Biochemist: The target is an inorganic diphosphatase from the bacterial candidate phyla, possibly just one domain of it: MKIYLSHSTNYDYEKDLYGPLKTSSMGREHQILFPHDTENSSANSKDPILHGDLVIAEVSYPSTGQGIELGWANDGDMPILCIYKKNAKISSALRFITNELIEYENEEDMLNKLTTWLSAKN

The starting design is a 76-residue minibinder: DEELERAFATEEGLHRYLEDFEEAAESGAISPEEARERARRIFDYLEEHPLGERSSLFVLLFLAMFLAELEAEEEQ

Co-folded model of the target and the binder:
């Protein structure tokens, strides 16, 4: 699948999101777009979102840019999966655009739950 | 509110307005206080001038995430 990662820049996403995904089976089995990698950093995200297969959104940290991306995805009827850290305060508005929200406790749990979810949808 | 009426008349105008708003707040061109006031103007406009379902959700999601980000920044 072609997957767009929507996430806040207000945390160490390279360590806590990109690294785990790039080294995981997900990174090998799916075409994951990492928006803030140097080769992608100047691109408008609307086209990749609308022309992909899934948006995975890490929603633990509030981000307005993420709200815009999720609005685009919802307008285009794109599937959206939200993941969030245990105890994170997430926006109640997210439930209006998706029913797929997954809480995770740590990196291993995040990867396991993502891999399981993706396998069930195929 | 003539500015919002013009901007929200089309889907493209609505998206451009919100993207410009986000950029202005992020760059510091408008203060957090000015940003909250504009967000309130937008909420008030939507109460008096309901948009289509998808456009309304787009705006509400934008404002929810925007205000949550401002709150988180002030708490740090």
């Amino acid at each position: 699948m072609k997957i767009y990662l929507s996430h806040s820049t207000n945390y160490d996403y390279e360590k806590d999101l990109y690294g785990p995904l790039k080294t995981s089976s997900m990174g090998r089995e799916h075409q994951i777009l990492f928006p803030h990698d140097t080769e992608n950093s100047s691109a408008n995200s609307k086209d990749p979102i609308l022309h992909g297969d899934l948006v995975i959104a890490e929603v633990s940290y509030p981000s307005t840019g993420q709200g815009i991306e999720l609005g685009w995805a919802n307008d285009g009827d794109m599937p959206i999966l939200c993941i969030y850290k245990k105890n994170a305060k997430i926006s109640s508005a997210l439930r209006f655009i998706t029913n797929e929200l997954i809480e995770y406790e740590n990196e291993e749990d995040m990867l396991n739950k993502l891999t399981t979810w993706l396998s069930a949808k195929n | 509110d003539e500015e919002l009426e013009r901007a929200f008349a089309t889907e493209e105008g609505l998206h451009r307005y919100l993207e410009d708003f986000e950029e202005a707040a992020e760059s510091g061109a408008i203060s957090p206080e000015e940003a909250r006031e504009r967000a309130r103007r937008i909420f008030d406009y939507l109460e008096e001038h309901p948009l289509g379902e998808r456009s309304s959700l787009f705006v509400l999601l934008f404002l929810a995430m925007f205000l949550a980000e401002l709150e988180a920044e002030e708490e740090q």

Where do they meet?

Structural biologist: The binder's second and fourth helices cover a mostly helical stretch of the target, from Pro62 to Asp77, along with Phe96 and Ile97. All structures and binding outcomes here are computed estimates, and none has been measured. Each candidate is compared with the incumbent, the best design so far.

Biochemist: The binder's Glu11 sits near the target's Asp75, and its Glu22 rests on Thr64 and Ile68. Would Glu11 to Gln with Glu22 to Tyr make binding worse or better?

Structural biologist: Better, by prediction, so this becomes the incumbent. Gln11 hydrogen-bonds to Asp75, while Tyr22 keeps the old contacts and adds Gly65. Relief of charge repulsion and broader packing could both contribute.

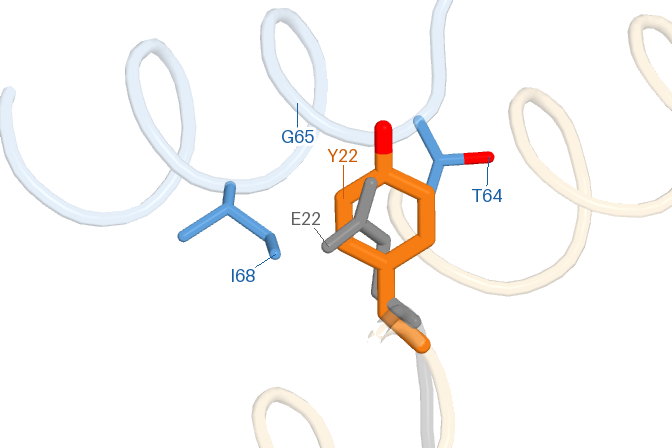
Glu22 to Tyr beside the target's Thr64, Gly65 and Ile68, with the old side chain gray, the new one orange and target residues blue. Each close-up shows one of several predicted models, with close polar atoms joined by dashes; only those that persist from model to model count as bonds in the text.

Biochemist: The binder's Glu2 has no stable partner, His15 hydrogen-bonds to the target's Asp75, and Arg54 engages Asp77 and the Asp75 backbone. Gain, loss or no change from Glu2 to Ala, His15 to Arg and Arg54 to Lys?

Structural biologist: A predicted loss. Ala2 stays clear and Lys54 preserves arginine's interactions. Arg15 lies against Trp72 but gives up the Asp75 bond and approaches the target's positive Lys46, a plausible cost.

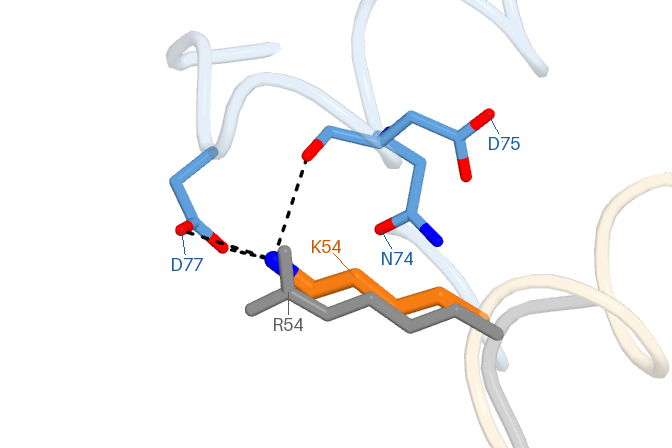
Arg54 to Lys, with the target's Asn74, Asp75 and Asp77.

Biochemist: Take His15 to Arg, again replacing that Asp75 partner, plus Leu60 to Ala, where leucine makes no lasting target contact. Does this candidate hold on more tightly?

Structural biologist: Seemingly not; its predicted grip loosens greatly. No reliable bound arrangement emerges, so contacts cannot explain why.

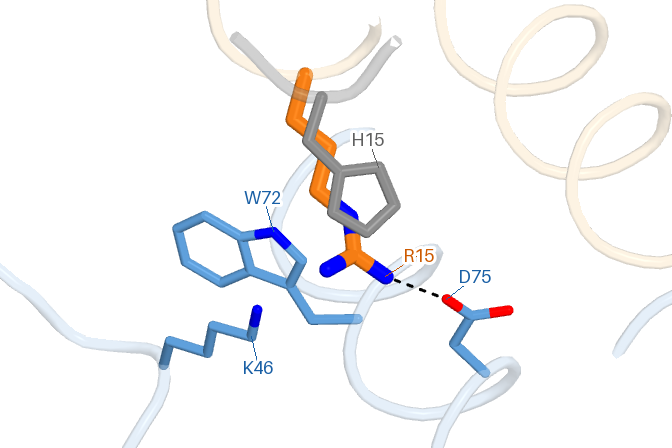
His15 to Arg, with the target's Lys46, Trp72 and Asp75.

Biochemist: In the binder's fourth helix, Arg54 pairs with the target's Asp77, Leu61 touches Gly67 and Leu70, and Phe62 touches Thr64 and Ile68. Any benefit from Arg54 to Asn, Leu61 to His and Phe62 to Trp?

Structural biologist: None. They are a large predicted liability, and the binder's placement becomes uncertain. Losing a charge, putting a polar ring on a greasy surface and enlarging an aromatic could each hurt.

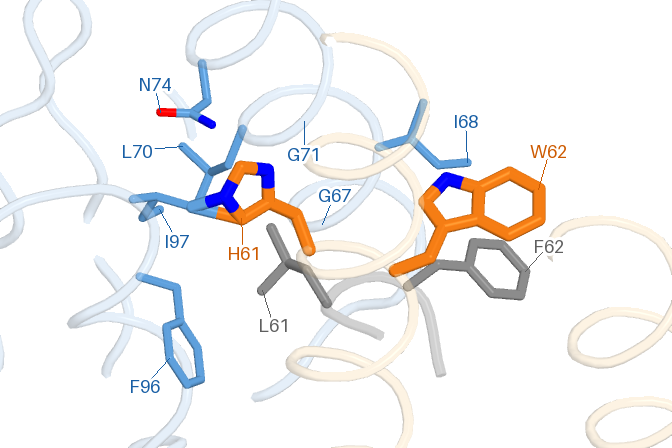
Leu61 to His and Phe62 to Trp, with target residues including Gly67, Ile68, Leu70 and Ile97.

Biochemist: How does binding shift, if at all, with Arg54 to Leu and Ala68 to Leu? That arginine pairs with the target's Asp77, and the alanine sits against Pro62.

Structural biologist: It shifts far downward in the prediction, with no trustworthy complex. Leucine cannot form a salt bridge at 54 and may be too bulky at 68.

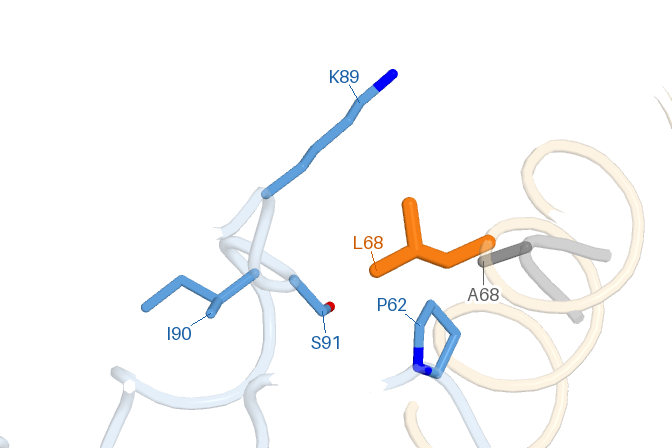
Ala68 to Leu, with the target's Pro62, Lys89, Ile90 and Ser91.

Biochemist: The binder's Tyr22 covers the target's Thr64, Gly65 and Ile68, Leu57 meets Phe96, and Phe66 meets Thr64. Characterise the effect of Tyr22 to Arg, Leu57 to Ile and Phe66 to Leu.

Structural biologist: Favourable: predicted binding improves, and all three carry forward. Arg22 keeps Thr64 and Ile68, while Ile57 and Leu66 retain their predecessors' partners. The binder's Phe58 now also reaches Asp75, and Leu61 reaches Ala93. The helix may seat better, though no single substitution can be credited.

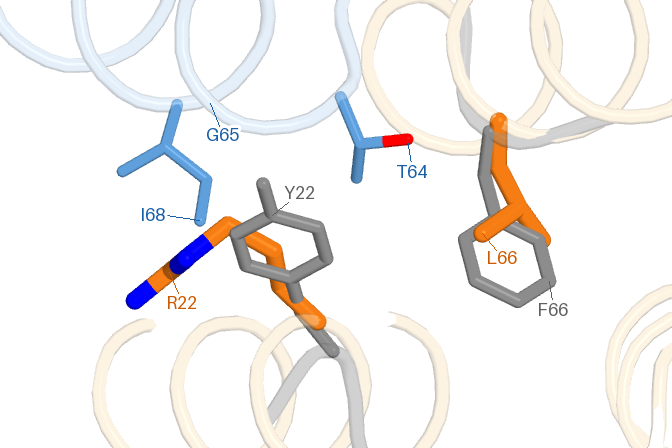
Tyr22 to Arg and Phe66 to Leu, with the target's Thr64, Gly65 and Ile68.

Biochemist: The binder's Glu26 grazes the target's Gly65, while Glu69 lies on Pro62 and hydrogen-bonds to Asn10 and Thr64. Would Glu26 to Asp with Glu69 to Leu be worse or better?

Structural biologist: Much worse, as modelled, with no dependable docking. I suspect position 69, since leucine's side chain cannot accept hydrogen bonds, but Asp26 may share the blame.

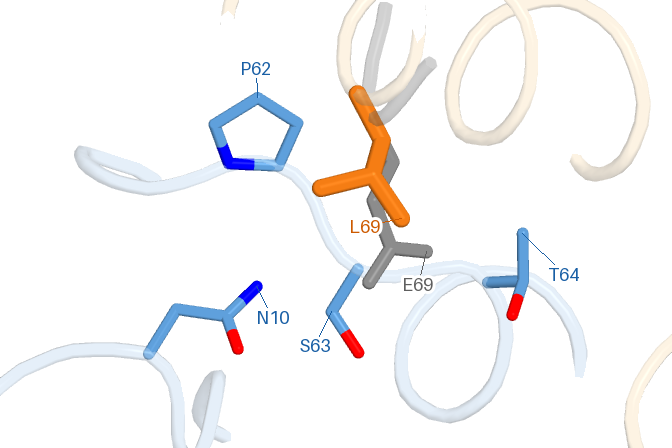
Glu69 to Leu, with the target's Asn10, Pro62, Ser63 and Thr64.

Biochemist: Gain, loss or no change from Arg54 to Lys with Phe58 to Met? The arginine engages the target's Asp75 and Asp77, and the ring spans Ile68, Gly71, Trp72 and Asp75.

Structural biologist: A large predicted loss. Lys54 maintains the salt bridge, but Met58 reaches only Gly71 and Trp72. The binder's His15 also loses Asp75, and Glu19 loses Trp72. A broad, rigid ring probably fills the space over the target's glycine better than a flexible chain.

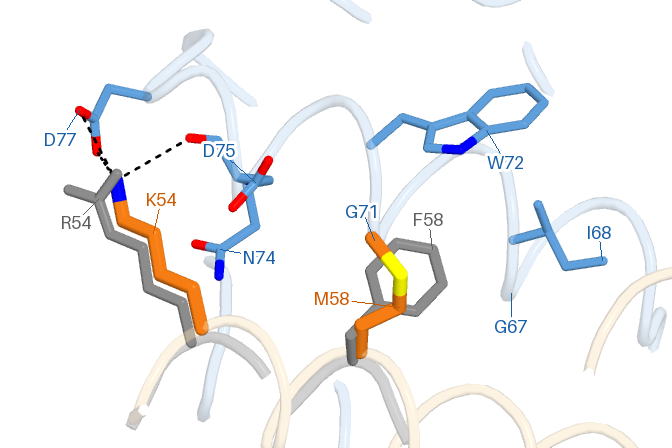
Phe58 to Met and Arg54 to Lys, with target residues including Ile68, Gly71, Trp72, Asp75 and Asp77.

Biochemist: Now Arg54 to Lys, at that same acidic patch, comes with Ser56 to Ala, where serine has no regular target partner. Is the hold tighter?

Structural biologist: Seemingly yes, by prediction, making this the incumbent. Lys54 keeps the Asp77 salt bridge without the Asp75 backbone bond, and Ala56 stays off the target. The binder's Gln11 and Glu69 lose their bonds to Asp75 and Asn10 respectively, so contacts don't explain the gain. Alanine may stabilise the helix.

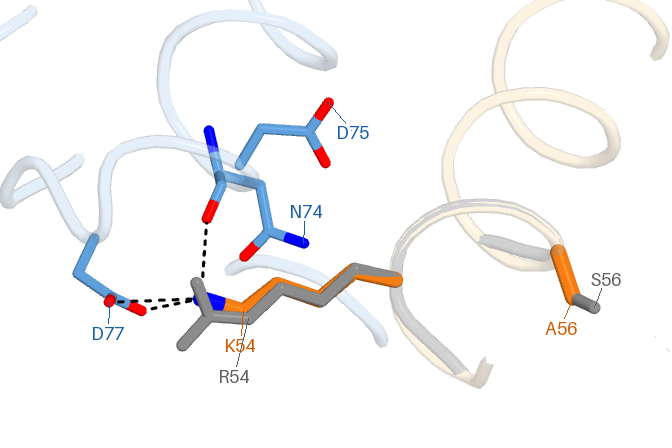
Arg54 to Lys and Ser56 to Ala, with the target's Asn74, Asp75 and Asp77.

Biochemist: The binder's Gln11 now just brushes the target's Asp75, His15 bonds to it and leans on Trp72, and Arg22 lies on Thr64 and Ile68. Any benefit from Gln11 to Arg, His15 to Arg and Arg22 to Tyr?

Structural biologist: None; the computed penalty is large. Tyr22 adds Gly65, but Arg11 hardly reaches Asp75, and Arg15 trades histidine's contacts for a place near Lys46. Crowded positive charge is a likely cause.

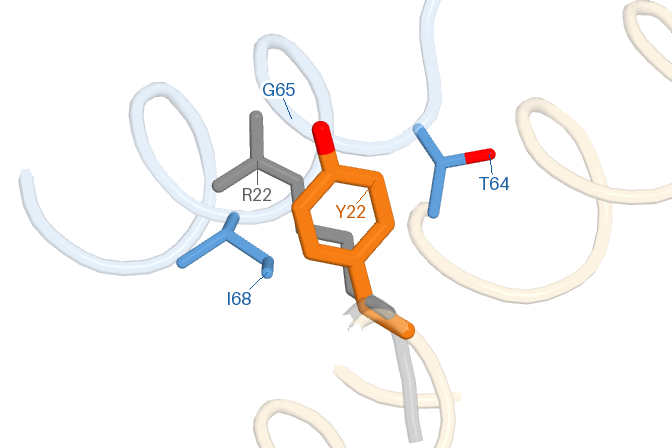
Arg22 to Tyr, with the target's Thr64, Gly65 and Ile68.

Biochemist: The binder's Glu19 rests on the target's Ile68 and Trp72. Glu69 touches Pro62 and Ser63 and bonds to Thr64's side chain and backbone. How does binding shift with Glu19 to Leu and Glu69 to Met?

Structural biologist: Downward, in the model. Leu19 keeps both partners, whereas Met69 contacts Pro62 and Thr64 without hydrogen bonding. The binder's Glu26 picks up bonds to Thr64 and Gly65, apparently too little compensation. Both nonpolar replacements at 69 thus appear in losing candidates, suggesting the carboxylate matters.

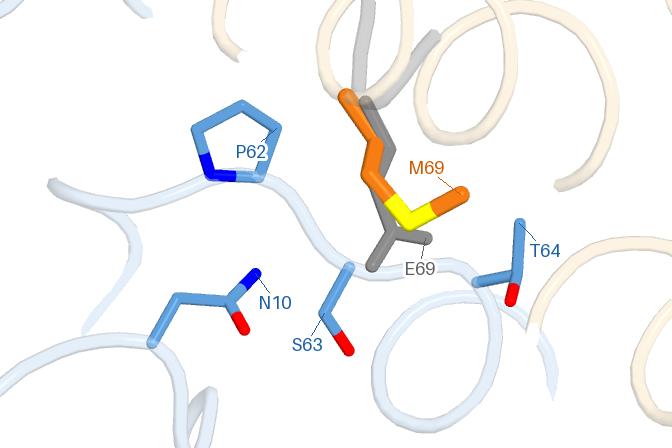
Glu69 to Met, with the target's Asn10, Pro62, Ser63 and Thr64.

Biochemist: Characterise Gln11 to Arg with His15 to Arg alone, replacing the light touch on the target's Asp75 and histidine's contacts with Asp75 and Trp72.

Structural biologist: Strongly unfavourable: predicted binding suffers. Arg15 retains Trp72 but again sits near Lys46, neither arginine pairs with Asp75, and the binder's Phe58 loses that residue too. The pair is therefore costly with or without Tyr22.

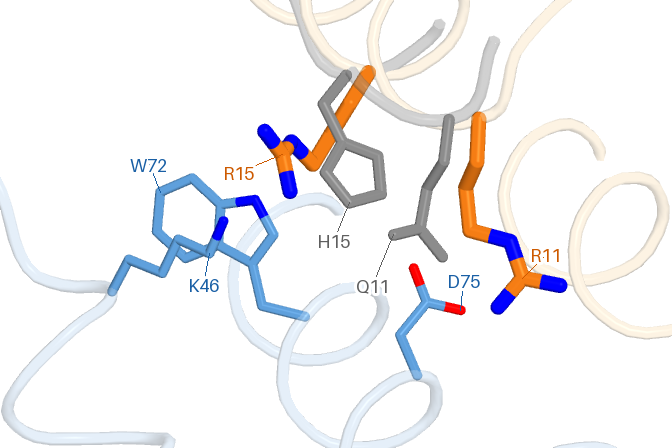
His15 to Arg and Gln11 to Arg, with the target's Lys46, Trp72 and Asp75.

Biochemist: Would His15 to Arg with Glu19 to Met be worse or better? Both old residues touch the target's Trp72, with histidine also on Asp75 and glutamate on Ile68.

Structural biologist: Worse, the prediction says, although Arg15 now forms a salt bridge with Asp75. Arg15 leaves Trp72, Met19 leaves Ile68, and the binder's Phe58 leaves Asp75. The lost packing may outweigh the charge pair.

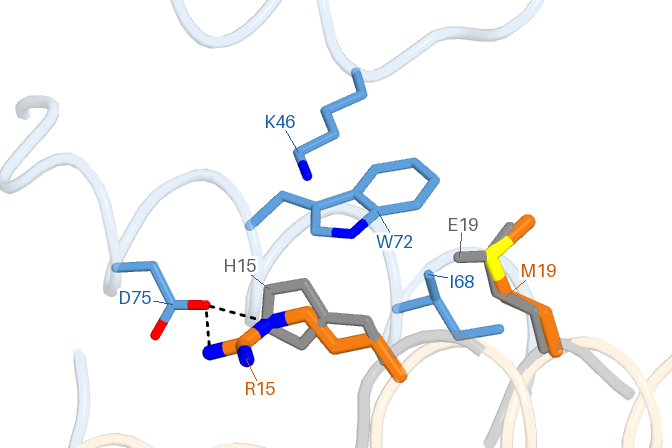
His15 to Arg and Glu19 to Met, with the target's Lys46, Ile68, Trp72 and Asp75.

Biochemist: Gain, loss or no change from Glu19 to Met with Arg22 to Tyr? The old side chains share the target's Ile68 and touch Trp72 and Thr64 respectively.

Structural biologist: Essentially no predicted change, so the incumbent stays. Met19 holds Ile68 and Trp72, Tyr22 adds Gly65, and the binder's Gln11 regains its Asp75 bond. With His15 in place, these positions seem to accept other side chains that cover the same surface.

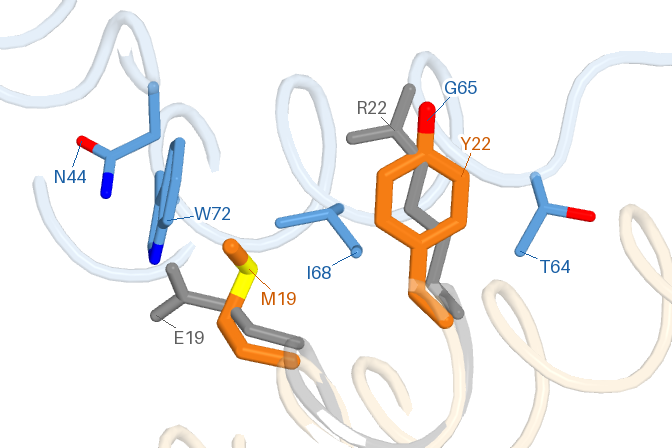
Arg22 to Tyr and Glu19 to Met, with target residues including Thr64, Gly65, Ile68 and Trp72.

Biochemist: Consider Gln11 to Arg, Arg22 to Tyr and Leu60 to Ala. Gln11 skims the target's Asp75, Arg22 covers Thr64 and Ile68, and Leu60 lacks a partner. Does it grip more tightly?

Structural biologist: Seemingly not; the modelled grip loosens. Tyr22 reaches Gly65 and Ala60 stays clear. Arg11 forms a salt bridge with Asp75, but the binder's His15 loses both its bond there and its Trp72 contact. Arginine may be displacing a more useful partner.

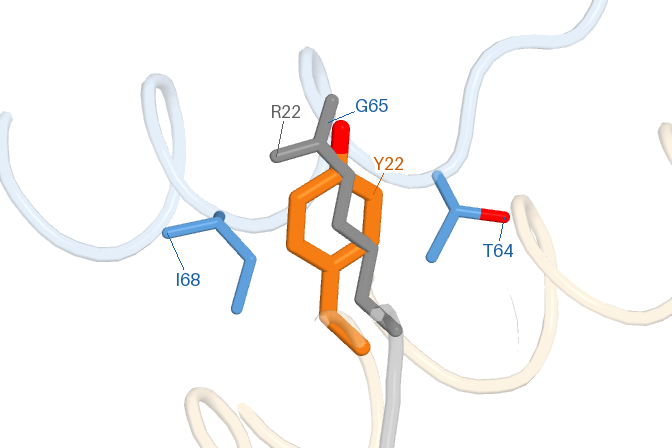
Arg22 to Tyr, with the target's Thr64, Gly65 and Ile68.

Biochemist: Any benefit from just His15 to Arg and Arg22 to Tyr, the former at the target's Trp72 and Asp75, the latter at Thr64 and Ile68?

Structural biologist: No real benefit or harm is predicted. Arg15 pairs with Asp75, Tyr22 adds Gly65, and the binder's Glu19 hydrogen-bonds to Trp72. Arg15 seems tolerable when it finds Asp75 and the neighbouring packing holds. This candidate differs from the earlier, much weaker triple only by keeping Gln11, which implicates Arg11 there.

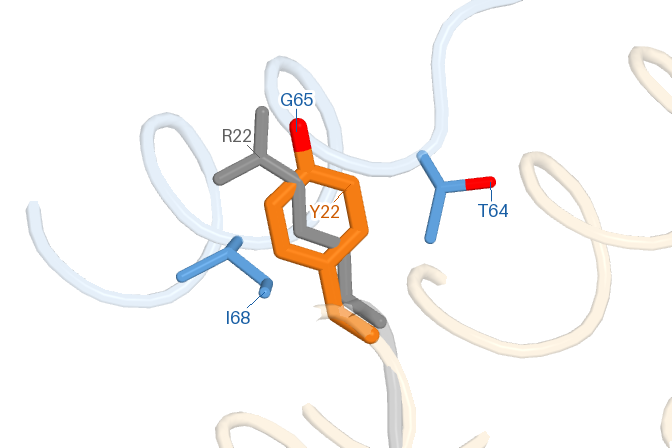
Arg22 to Tyr, with the target's Thr64, Gly65 and Ile68.

Biochemist: How does binding shift with His15 to Arg, Arg22 to Tyr and Leu60 to Ala? The first two replace those same contacts, and the leucine has no consistent one.

Structural biologist: It doesn't shift appreciably in the prediction. Arg15 and Tyr22 behave as just described, and Ala60 faintly touches the target's Ala93 and Phe96. Shortening Leu60 seems to matter little here, so the earlier collapse with Arg15 and Ala60, on a different incumbent, remains unexplained.

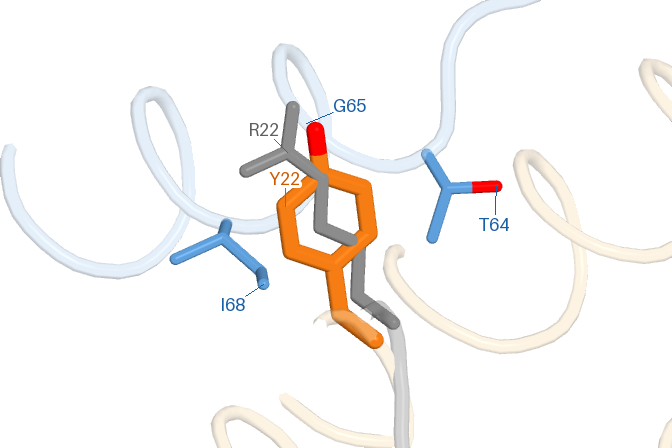
Arg22 to Tyr, with the target's Thr64, Gly65 and Ile68.

Biochemist: Which design is best overall?

Structural biologist: The one carrying Gln11, Arg22, Lys54, Ala56, Ile57 and Leu66, predicted to bind far better than the start: DEELERAFATQEGLHRYLEDFREAAESGAISPEEARERARRIFDYLEEHPLGEKSAIFVLLFLAMLLAELEAEEEQ

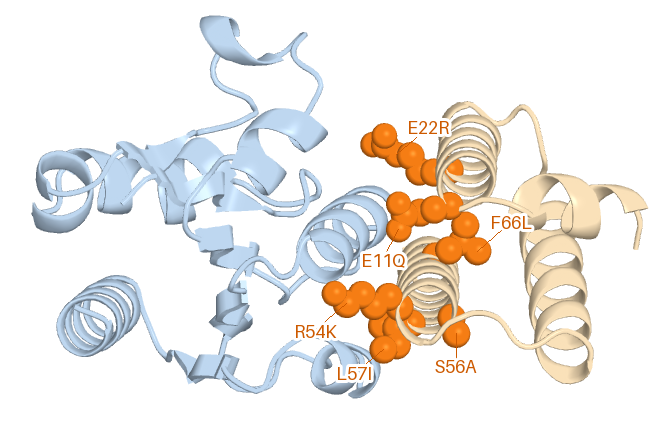
The final complex, with the target pale blue, the binder pale orange and side chains that differ from the start as orange spheres.

Biochemist: What does this target want from a binder?

Structural biologist: The predictions favour a nonpolar helical face with polar anchors at either end. The binder's Phe58 lays an aromatic ring over the target's Ile68, Gly71 and Trp72. Around it, Ile57 meets Phe96, Leu61 meets Leu70, Ala93 and Ile97, and Met65 meets Gly67 and Leu94. Phe62 and Leu66 cover Thr64, and a small Ala68 fits against Pro62.

For anchors, they favour a positive residue at binder position 54 facing Asp77, and Glu69 bonding to Thr64. On the second helix, neutral Gln11 and His15 suit the target's Asp75, while positions 19 and 22 allow some variety if Ile68 stays covered.

They disfavour arginine at 11, especially alongside arginine at 15, which can stray toward the target's Lys46. Candidates that remove the charge at 54, the ring at 58 or the carboxylate at 69 also fare poorly, though each carries other substitutions too. An added salt bridge is no assurance of better predicted binding when it disturbs the packing nearby.